Interviewer: An arginine on a helix marks this site, meeting both the backbone and side chains of a nanobody's CDR3. The target is methylated-DNA--[protein]-cysteine S-methyltransferase from Candidatus Bathyarchaeota archaeon RBG_13_60_20.

The target sequence is: MKLRFHRFHTAFGEFAVVWDHSEKIKKVYLPGKSVSLKRDFPSAEPAVSPNISSTSEDIIRFLDGRDVRFNLGLVALEECSSFQRRVLLAEYGIPRGYVSTYRRIAEHVGSPGGSRAVGGALSGNPFPIIIPCHRAVRSDGGLGGYQGGLEMKKRLLAMEGVGLTRNKVNMKLVYY

The starting nanobody is: EVQLVESGGGLVQAGGSLRLSCVASGITSNLNNMAWYRQPPGNERDWVATINSDSTFYADSVKGRFTVSRDNAKNTLYLQMNSLEPEDTATYYCWDLLTRIWGQGTLVTVSS

Predicted complex (target, then binder):
Amino acid sequence: MKLRFHRFHTAFGEFAVVWDHSEKIKKVYLPGKSVSLKRDFPSAEPAVSPNISSTSEDIIRFLDGRDVRFNLGLVALEECSSFQRRVLLAEYGIPRGYVSTYRRIAEHVGSPGGSRAVGGALSGNPFPIIIPCHRAVRSDGGLGGYQGGLEMKKRLLAMEGVGLTRNKVNMKLVYY
Amino acid sequence: EVQLVESGGGLVQAGGSLRLSCVASGITSNLNNMAWYRQPPGNERDWVATINSDSTFYADSVKGRFTVSRDNAKNTLYLQMNSLEPEDTATYYCWDLLTRIWGQGTLVTVSS
């Protein structure tokens, strides 16, 4: 299988995407994370296509604070486990300006009591930004984790109008 | 380097108004994604408002009283604060969400 990668600059730093000949994105690397790209995909070669360039520009616009909705046809969701795919689809459904909790997402996907497993599935999200895993928080309003670090999570949420008071998200903004 | 300088703080009576300014300087500041935060005495910095390219957003405690705006020609972000309450007493900071630069802060004291 011929894999390709494309690196591009955003306001948050350098991103990389790994994509296949069908123009499906296999992995999005947040700033500082693409050091592992050659380890993870040793045969991937640098390349870009019009669709990958367009998606990269949508990521750039998203990170400039614009309201961008990504087409999930662009990502290789079928390669995720059934559970992770359900979690990622639920996460994708959280609108800009809202959050959900790991517990509510677990209940929404039919796995009550599975909030730790939801956290694991989101921590392994191959498509951050396209699937906005920064919109999942703890039931107490605490941020939880984020692949790009908690400062990046705070910035993304603040950019979407979800700020913190006393280090907690406004729980009136919870979706599901 | 980008620098942010807040001004316009001071002492005001409850019910009064103040306008804060945040002047940006440096190579990359375009004010497209800016936030106001405030730090009440002895507390964390709390989010107040965000202005991005498309929208403005406000914390529930300030909706309808505070308005964020910008003047790109002057590289200045504003926070118009009306109907001020003693609970609005804090040091107010602007934050560039893209560069992660904070200003030095301006103190607002609202007396009863």
């Amino acid at each position: 299988m011929k894999l390709r990668f494309h690196r591009f600059h955003t306001a948050f730093g350098e991103f990389a995407v790994v994509w296949d000949h069908s123009e499906k994105i296999k992995k999005v690397y947040l700033p500082g994370k693409s050091v592992s790209l050659k380890r993870d995909f040793p045969s991937a070669e640098p390349a870009v296509s019009p669709n990958i360039s367009s998606t990269s520009e949508d990521i750039i616009r998203f990170l400039d604070g614009r309201d961008v909705r990504f087409n999930l046809g662009l990502v290789a969701l079928e390669e995720c486990s059934s559970f992770q795919r359900r979690v990622l689809l639920a996460e994708y459904g959280i609108p800009r300006g809202y959050v959900s909790t790991y517990r509510r997402i677990a209940e929404h996907v039919g796995s009550p009591g599975g909030s730790r497993a939801v956290g694991g599935a989101l921590s392994g999200n191959p498509f951050p930004i396209i699937i906005p895993c920064h919109r999942a928080v703890r039931s107490d309003g605490g941020l939880g984790g984020y692949q790009g670090g908690l400062e990046m999570k705070k910035r993304l949420l603040a950019m979407e109008g979800v700020g913190l008071t006393r280090n907690k998200v406004n729980m009136k903004l919870v979706y599901y | 380097e980008v620098q942010l300088v807040e001004s316009g703080g001071g002492l005001v009576q409850a019910g009064g108004s103040l306008r804060l300014s945040c002047v940006a300087s440096g190579i990359t500041s375009n004010l497209n994604n800016m936030a106001w935060y405030r730090q009440p005495p002895g507390n964390e910095r709390d989010w107040v408002a965000t202005i991005n390219s498309d929208s403005t957003f406000y914390a529930d405690s300030v909706k309808g009283r505070f308005t964020v705006s910008r003047d790109n020609a002057k590289n200045t972000l504003y926070l118009q604060m009306n109907s001020l309450e003693p609970e609005d007493t804090a040091t107010y900071y602007c934050w560039d969400l893209l560069t992660r630069i904070w200003g030095q802060g301006t103190l607002v004291t609202v007396s009863s």

How do they meet?

Designer: Every structure here is computed, and each outcome derives from those models rather than from measurement. Numbering runs sequentially along each chain. Binder Leu97 and Leu98 hydrogen-bond through their backbones to that arginine, target Arg155. CDR1 and CDR2 gather around target Met159, while the framework follows the loop beyond.

Interviewer: What does Leu97Ile do in CDR3?

Designer: It outperforms the start in silico and becomes the current lead. Isoleucine keeps the backbone bond to target Arg155 and the contacts with Ala158 and Met159. It also rests against Arg155, perhaps because it branches nearer the backbone.

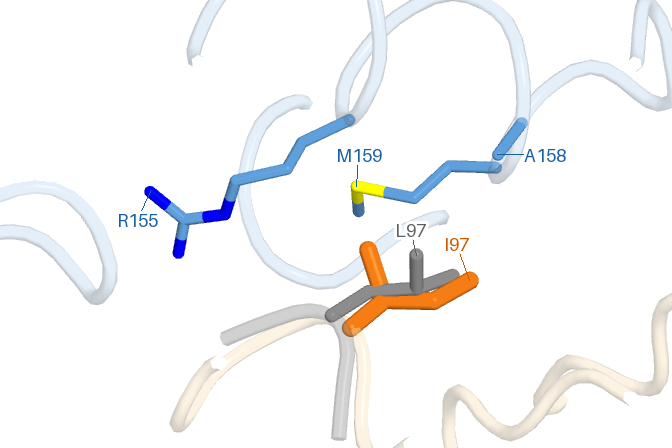
Leu97Ile beside target Arg155, Ala158 and Met159, with the old side chain gray, the new orange and target residues blue. Each close-up shows one of several predicted models, with close polar atoms joined by dashes; the description keeps to bonds found in a majority of the models.

Interviewer: And Thr50Asp/Asp54Ile/Ile97Leu?

Designer: That falls far behind in the prediction, with no reliable placement. In CDR2, Thr50 had bonded to target Ala158's backbone, and Asp54 had a salt bridge with target Arg66. The start accommodates Leu97, so suspicion falls on the CDR2 edits.

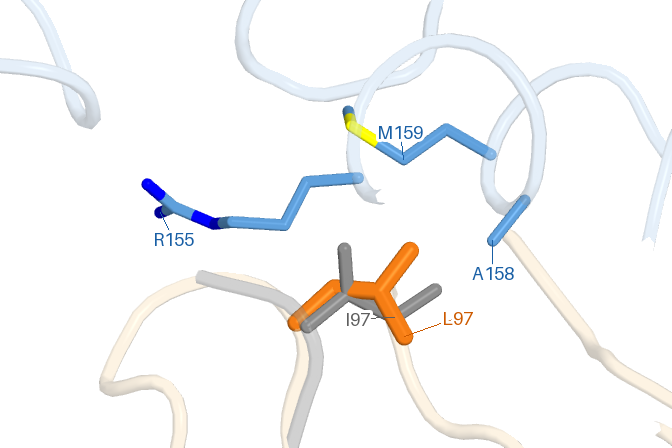
Ile97Leu, overlaid on the earlier pose, near target Arg155, Ala158 and Met159.

Interviewer: What about Asn33Phe/Arg100Asn, in CDR1 and CDR3?

Designer: The calculation disfavors it. Phe33 touches target Asp64 and Gly65 but gives up asparagine's bond to the Asp64 backbone and its Met159 contact. Asn100 gains a hydrogen bond to target Glu151. The two effects cannot be separated here.

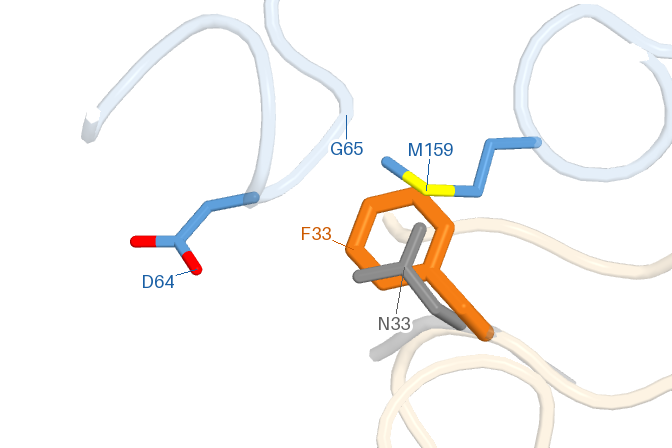
Asn33Phe with target Asp64, Gly65 and Met159.

Interviewer: How does Asn33Trp/Asp54Glu/Trp95Gln fare?

Designer: It underperforms badly in silico, and its position on the target is uncertain. Tryptophan may crowd position 33, glutamate lengthens a salt-bridging side chain, and Gln95 removes a CDR3 ring that lay against target Arg155. Any could contribute.

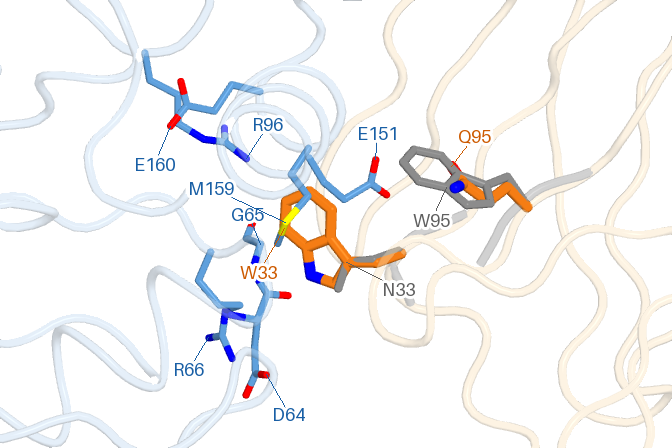
Asn33Trp/Trp95Gln, superimposed on the earlier pose, near target Asp64, Glu151 and Met159.

Interviewer: And Leu98Phe alone?

Designer: It is predicted to bind more weakly. The ring keeps leucine's contact with target Ala11, adds Phe12 and Asp64, and preserves the backbone bond to Arg155. Elsewhere, binder Tyr37 leaves target Lys154, so the bulk may shift the fit.

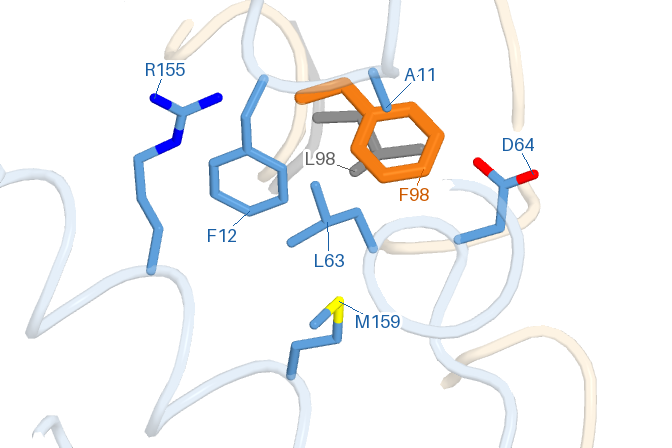
Leu98Phe among target Ala11, Phe12, Asp64 and Arg155.

Interviewer: What happens with Ile97Met/Leu98Val?

Designer: The pair comes out behind in the prediction. Met97 keeps its backbone bond to target Arg155 but stops packing against it, while Val98 loses its own bond to that arginine. New contacts from CDR1 and CDR2 apparently do not compensate.

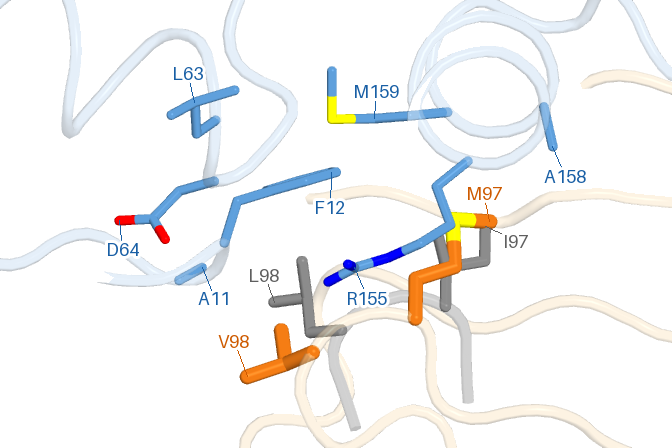
Ile97Met/Leu98Val beside target Ala11, Arg155 and Met159.

Interviewer: What about Phe57Glu in CDR2?

Designer: It is strongly disfavored by the calculation. Phenylalanine covers target Glu160 and Gly161, whereas glutamate reaches only Gly161. Replacing a broad ring with a negative charge near another acid probably costs packing and adds repulsion.

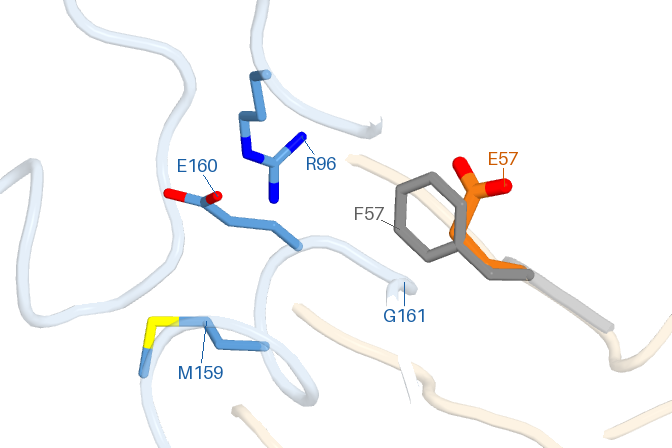
Phe57Glu with target Glu160 and Gly161.

Interviewer: And Asn52Asp, in the same loop?

Designer: Predicted binding is far weaker, with no dependable pose. Asn52 had bonded to the backbone of target Met159. Aspartate has a similar shape but cannot donate a hydrogen bond to a carbonyl, which may be the problem.

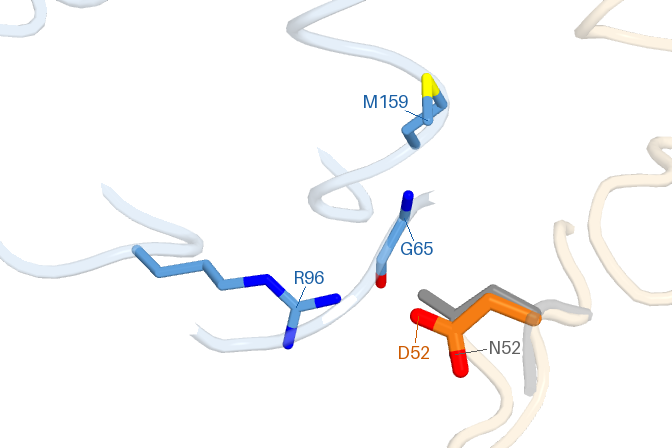
Asn52Asp, placed on the earlier pose, near target Gly65, Arg96 and Met159.

Interviewer: What does Asp54Lys do?

Designer: It lands far behind the current lead in the prediction. The salt bridge to target Arg66 disappears, and lysine finds no lasting partner. A positive charge probably suits that neighborhood poorly.

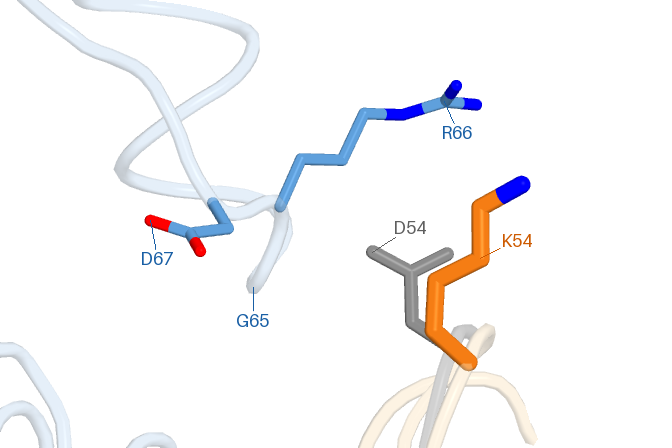
Asp54Lys beside target Gly65, Arg66 and Asp67.

Interviewer: How about Thr50Lys/Asn52Val/Asp54Asn?

Designer: This variant underperforms severely in silico, yielding no trustworthy complex. It replaces the side chains bonded to the target backbone at Ala158 and Met159 and neutralizes the partner of target Arg66. No single edit can take the blame.

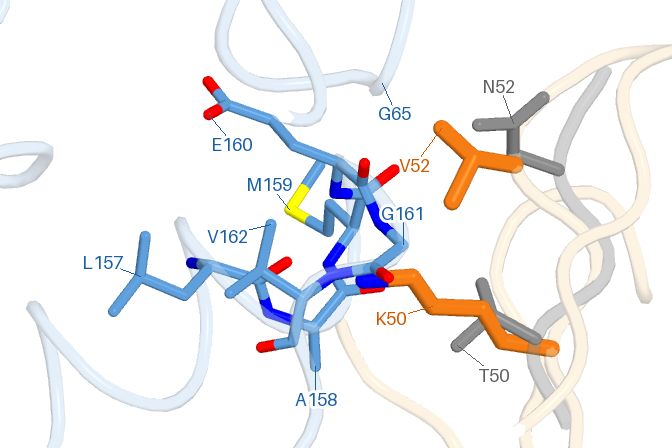
Thr50Lys/Asn52Val, overlaid on the earlier pose, along target Ala158, Met159 and Gly161.

Interviewer: And Thr99Arg/Arg100Asn in CDR3?

Designer: The calculation favors it, and both edits join the current lead. Asn100 still lies against target Arg155, without the old like-charge pairing, and hydrogen-bonds to target Glu151. Arg99 only grazes Arg155, where threonine had no stable contact. Charge relief is plausible, but Arg100Asn also belongs to the disfavored Asn33Phe variant and has not been isolated.

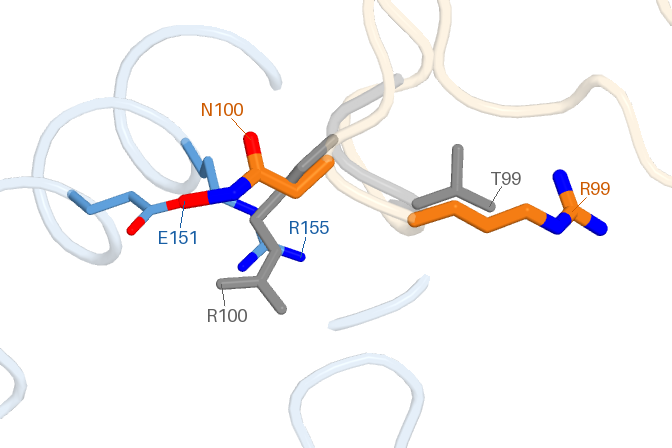
Thr99Arg/Arg100Asn with target Glu151 and Arg155.

Interviewer: What comes of Asn33Lys/Ile97Trp?

Designer: It is predicted to bind much more weakly. Lys33 retains the bond to target Asp64 but leaves Met159. Trp97 keeps its backbone bond yet stops packing against target Arg155 and Ala158. Binder Thr50 and Phe57 also lose contacts, suggesting that the larger residues displace CDR2.

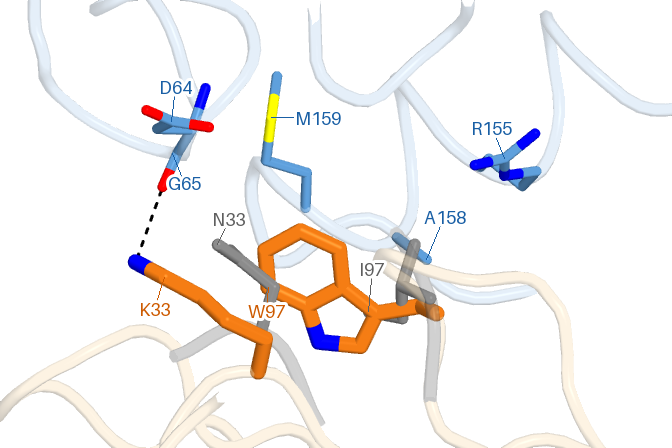
Asn33Lys/Ile97Trp near target Asp64, Arg155, Ala158 and Met159.

Interviewer: And Asn33Lys/Asn52Lys/Ser53Tyr?

Designer: The prediction puts it far behind, without a convincing docked arrangement. Both asparagines had bonded to the target backbone, while Ser53 only brushed target Asp64 and Arg66. Three larger side chains may not fit there.

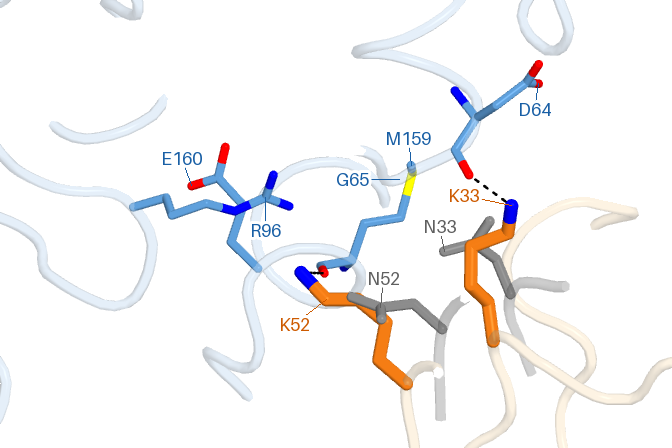
Asn33Lys/Asn52Lys, superimposed on the earlier pose, near target Asp64, Arg96 and Met159.

Interviewer: What about Asn33Ala/Ser55Gly/Leu98Ile?

Designer: It comes out ahead in the prediction and becomes the current lead. Ala33 keeps contact with target Met159, while binder Asn32 takes over bonding to the target's Asp64 backbone. Ile98 leaves target Ala11 and Phe12 but retains Asp64, Met159 and the Arg155 bond. Position 55 has no regular partner either way. Binder Asp54 now meets target Arg96, though near acidic Asp67, and binder Glu44, Trp47 and Thr50 lose contacts. These mixed changes do not clearly explain the gain.

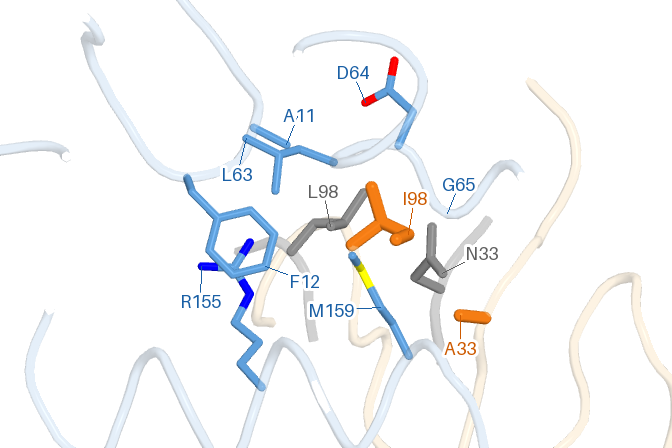
Asn33Ala/Leu98Ile among target Ala11, Asp64, Arg155 and Met159.

Interviewer: How does Asn32Asp/Ile97Phe compare?

Designer: It underperforms in silico. Asp32 loses the bond to target Asp64, possibly repelled by that acid. Phe97 holds its backbone bond but no longer packs against target Arg155, and binder Ala33 leaves target Met159. Contacts gained elsewhere seem insufficient.

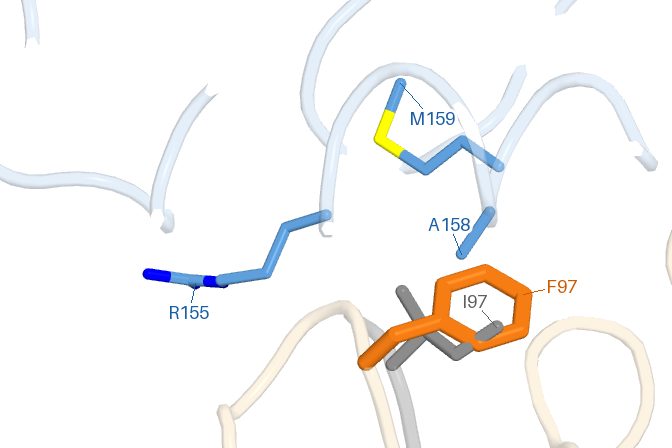
Ile97Phe beside target Arg155, Ala158 and Met159.

Interviewer: And Asn52Lys/Asn100Gly?

Designer: The calculation heavily disfavors it. Lys52 still bonds to target Met159's backbone but brings positive charge near target Arg96, against which binder Asp54 stops packing. Gly100 surrenders most of asparagine's contact with target Arg155. Either change could matter.

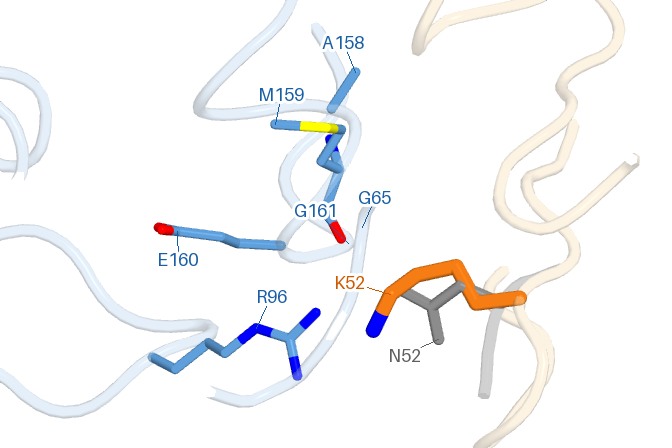
Asn52Lys with target Arg96 and Met159.

Interviewer: Which design is best overall?

Designer: The one carrying Asn33Ala/Ser55Gly/Leu97Ile/Leu98Ile/Thr99Arg/Arg100Asn. It is predicted to bind far more tightly than the start, with a confidently modelled interface.

Its sequence is: EVQLVESGGGLVQAGGSLRLSCVASGITSNLNAMAWYRQPPGNERDWVATINSDGTFYADSVKGRFTVSRDNAKNTLYLQMNSLEPEDTATYYCWDIIRNIWGQGTLVTVSS

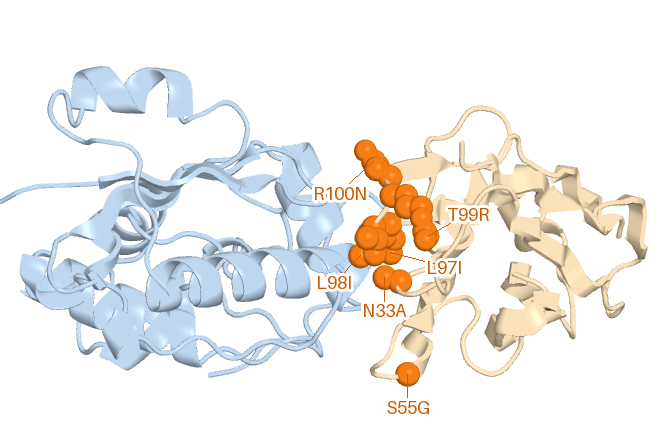
The final complex, with the target pale blue, the binder pale orange and side chains differing from the start as orange spheres.

Interviewer: What does this target want from a binder?

Designer: The predictions favor a CDR3 whose backbone at 97 and 98 bonds to target Arg155, with isoleucines against Met159. Isoleucine's advantage is isolated only at 97. Binder Trp95 and a neutral Asn100 complete the packing around that arginine.

In CDR2, they favor Asn52 bonding to target Met159's backbone, an acidic Asp54 that finally pairs with target Arg96, and an aromatic Phe57 over target Gly161. In CDR1, the preferred combination is a small Ala33 beside a hydrogen-bonding Asn32. Framework Asp46, Trp47 and Asp60 hold the target loop from Gly163 to Lys172, though no variant probes them.

The calculation disfavors acids at binder positions 52 and 57, lysine at 54 and phenylalanine at 98. Bulky residues at 33 and aromatics at 97 also look worth avoiding, although that evidence comes only from combined edits.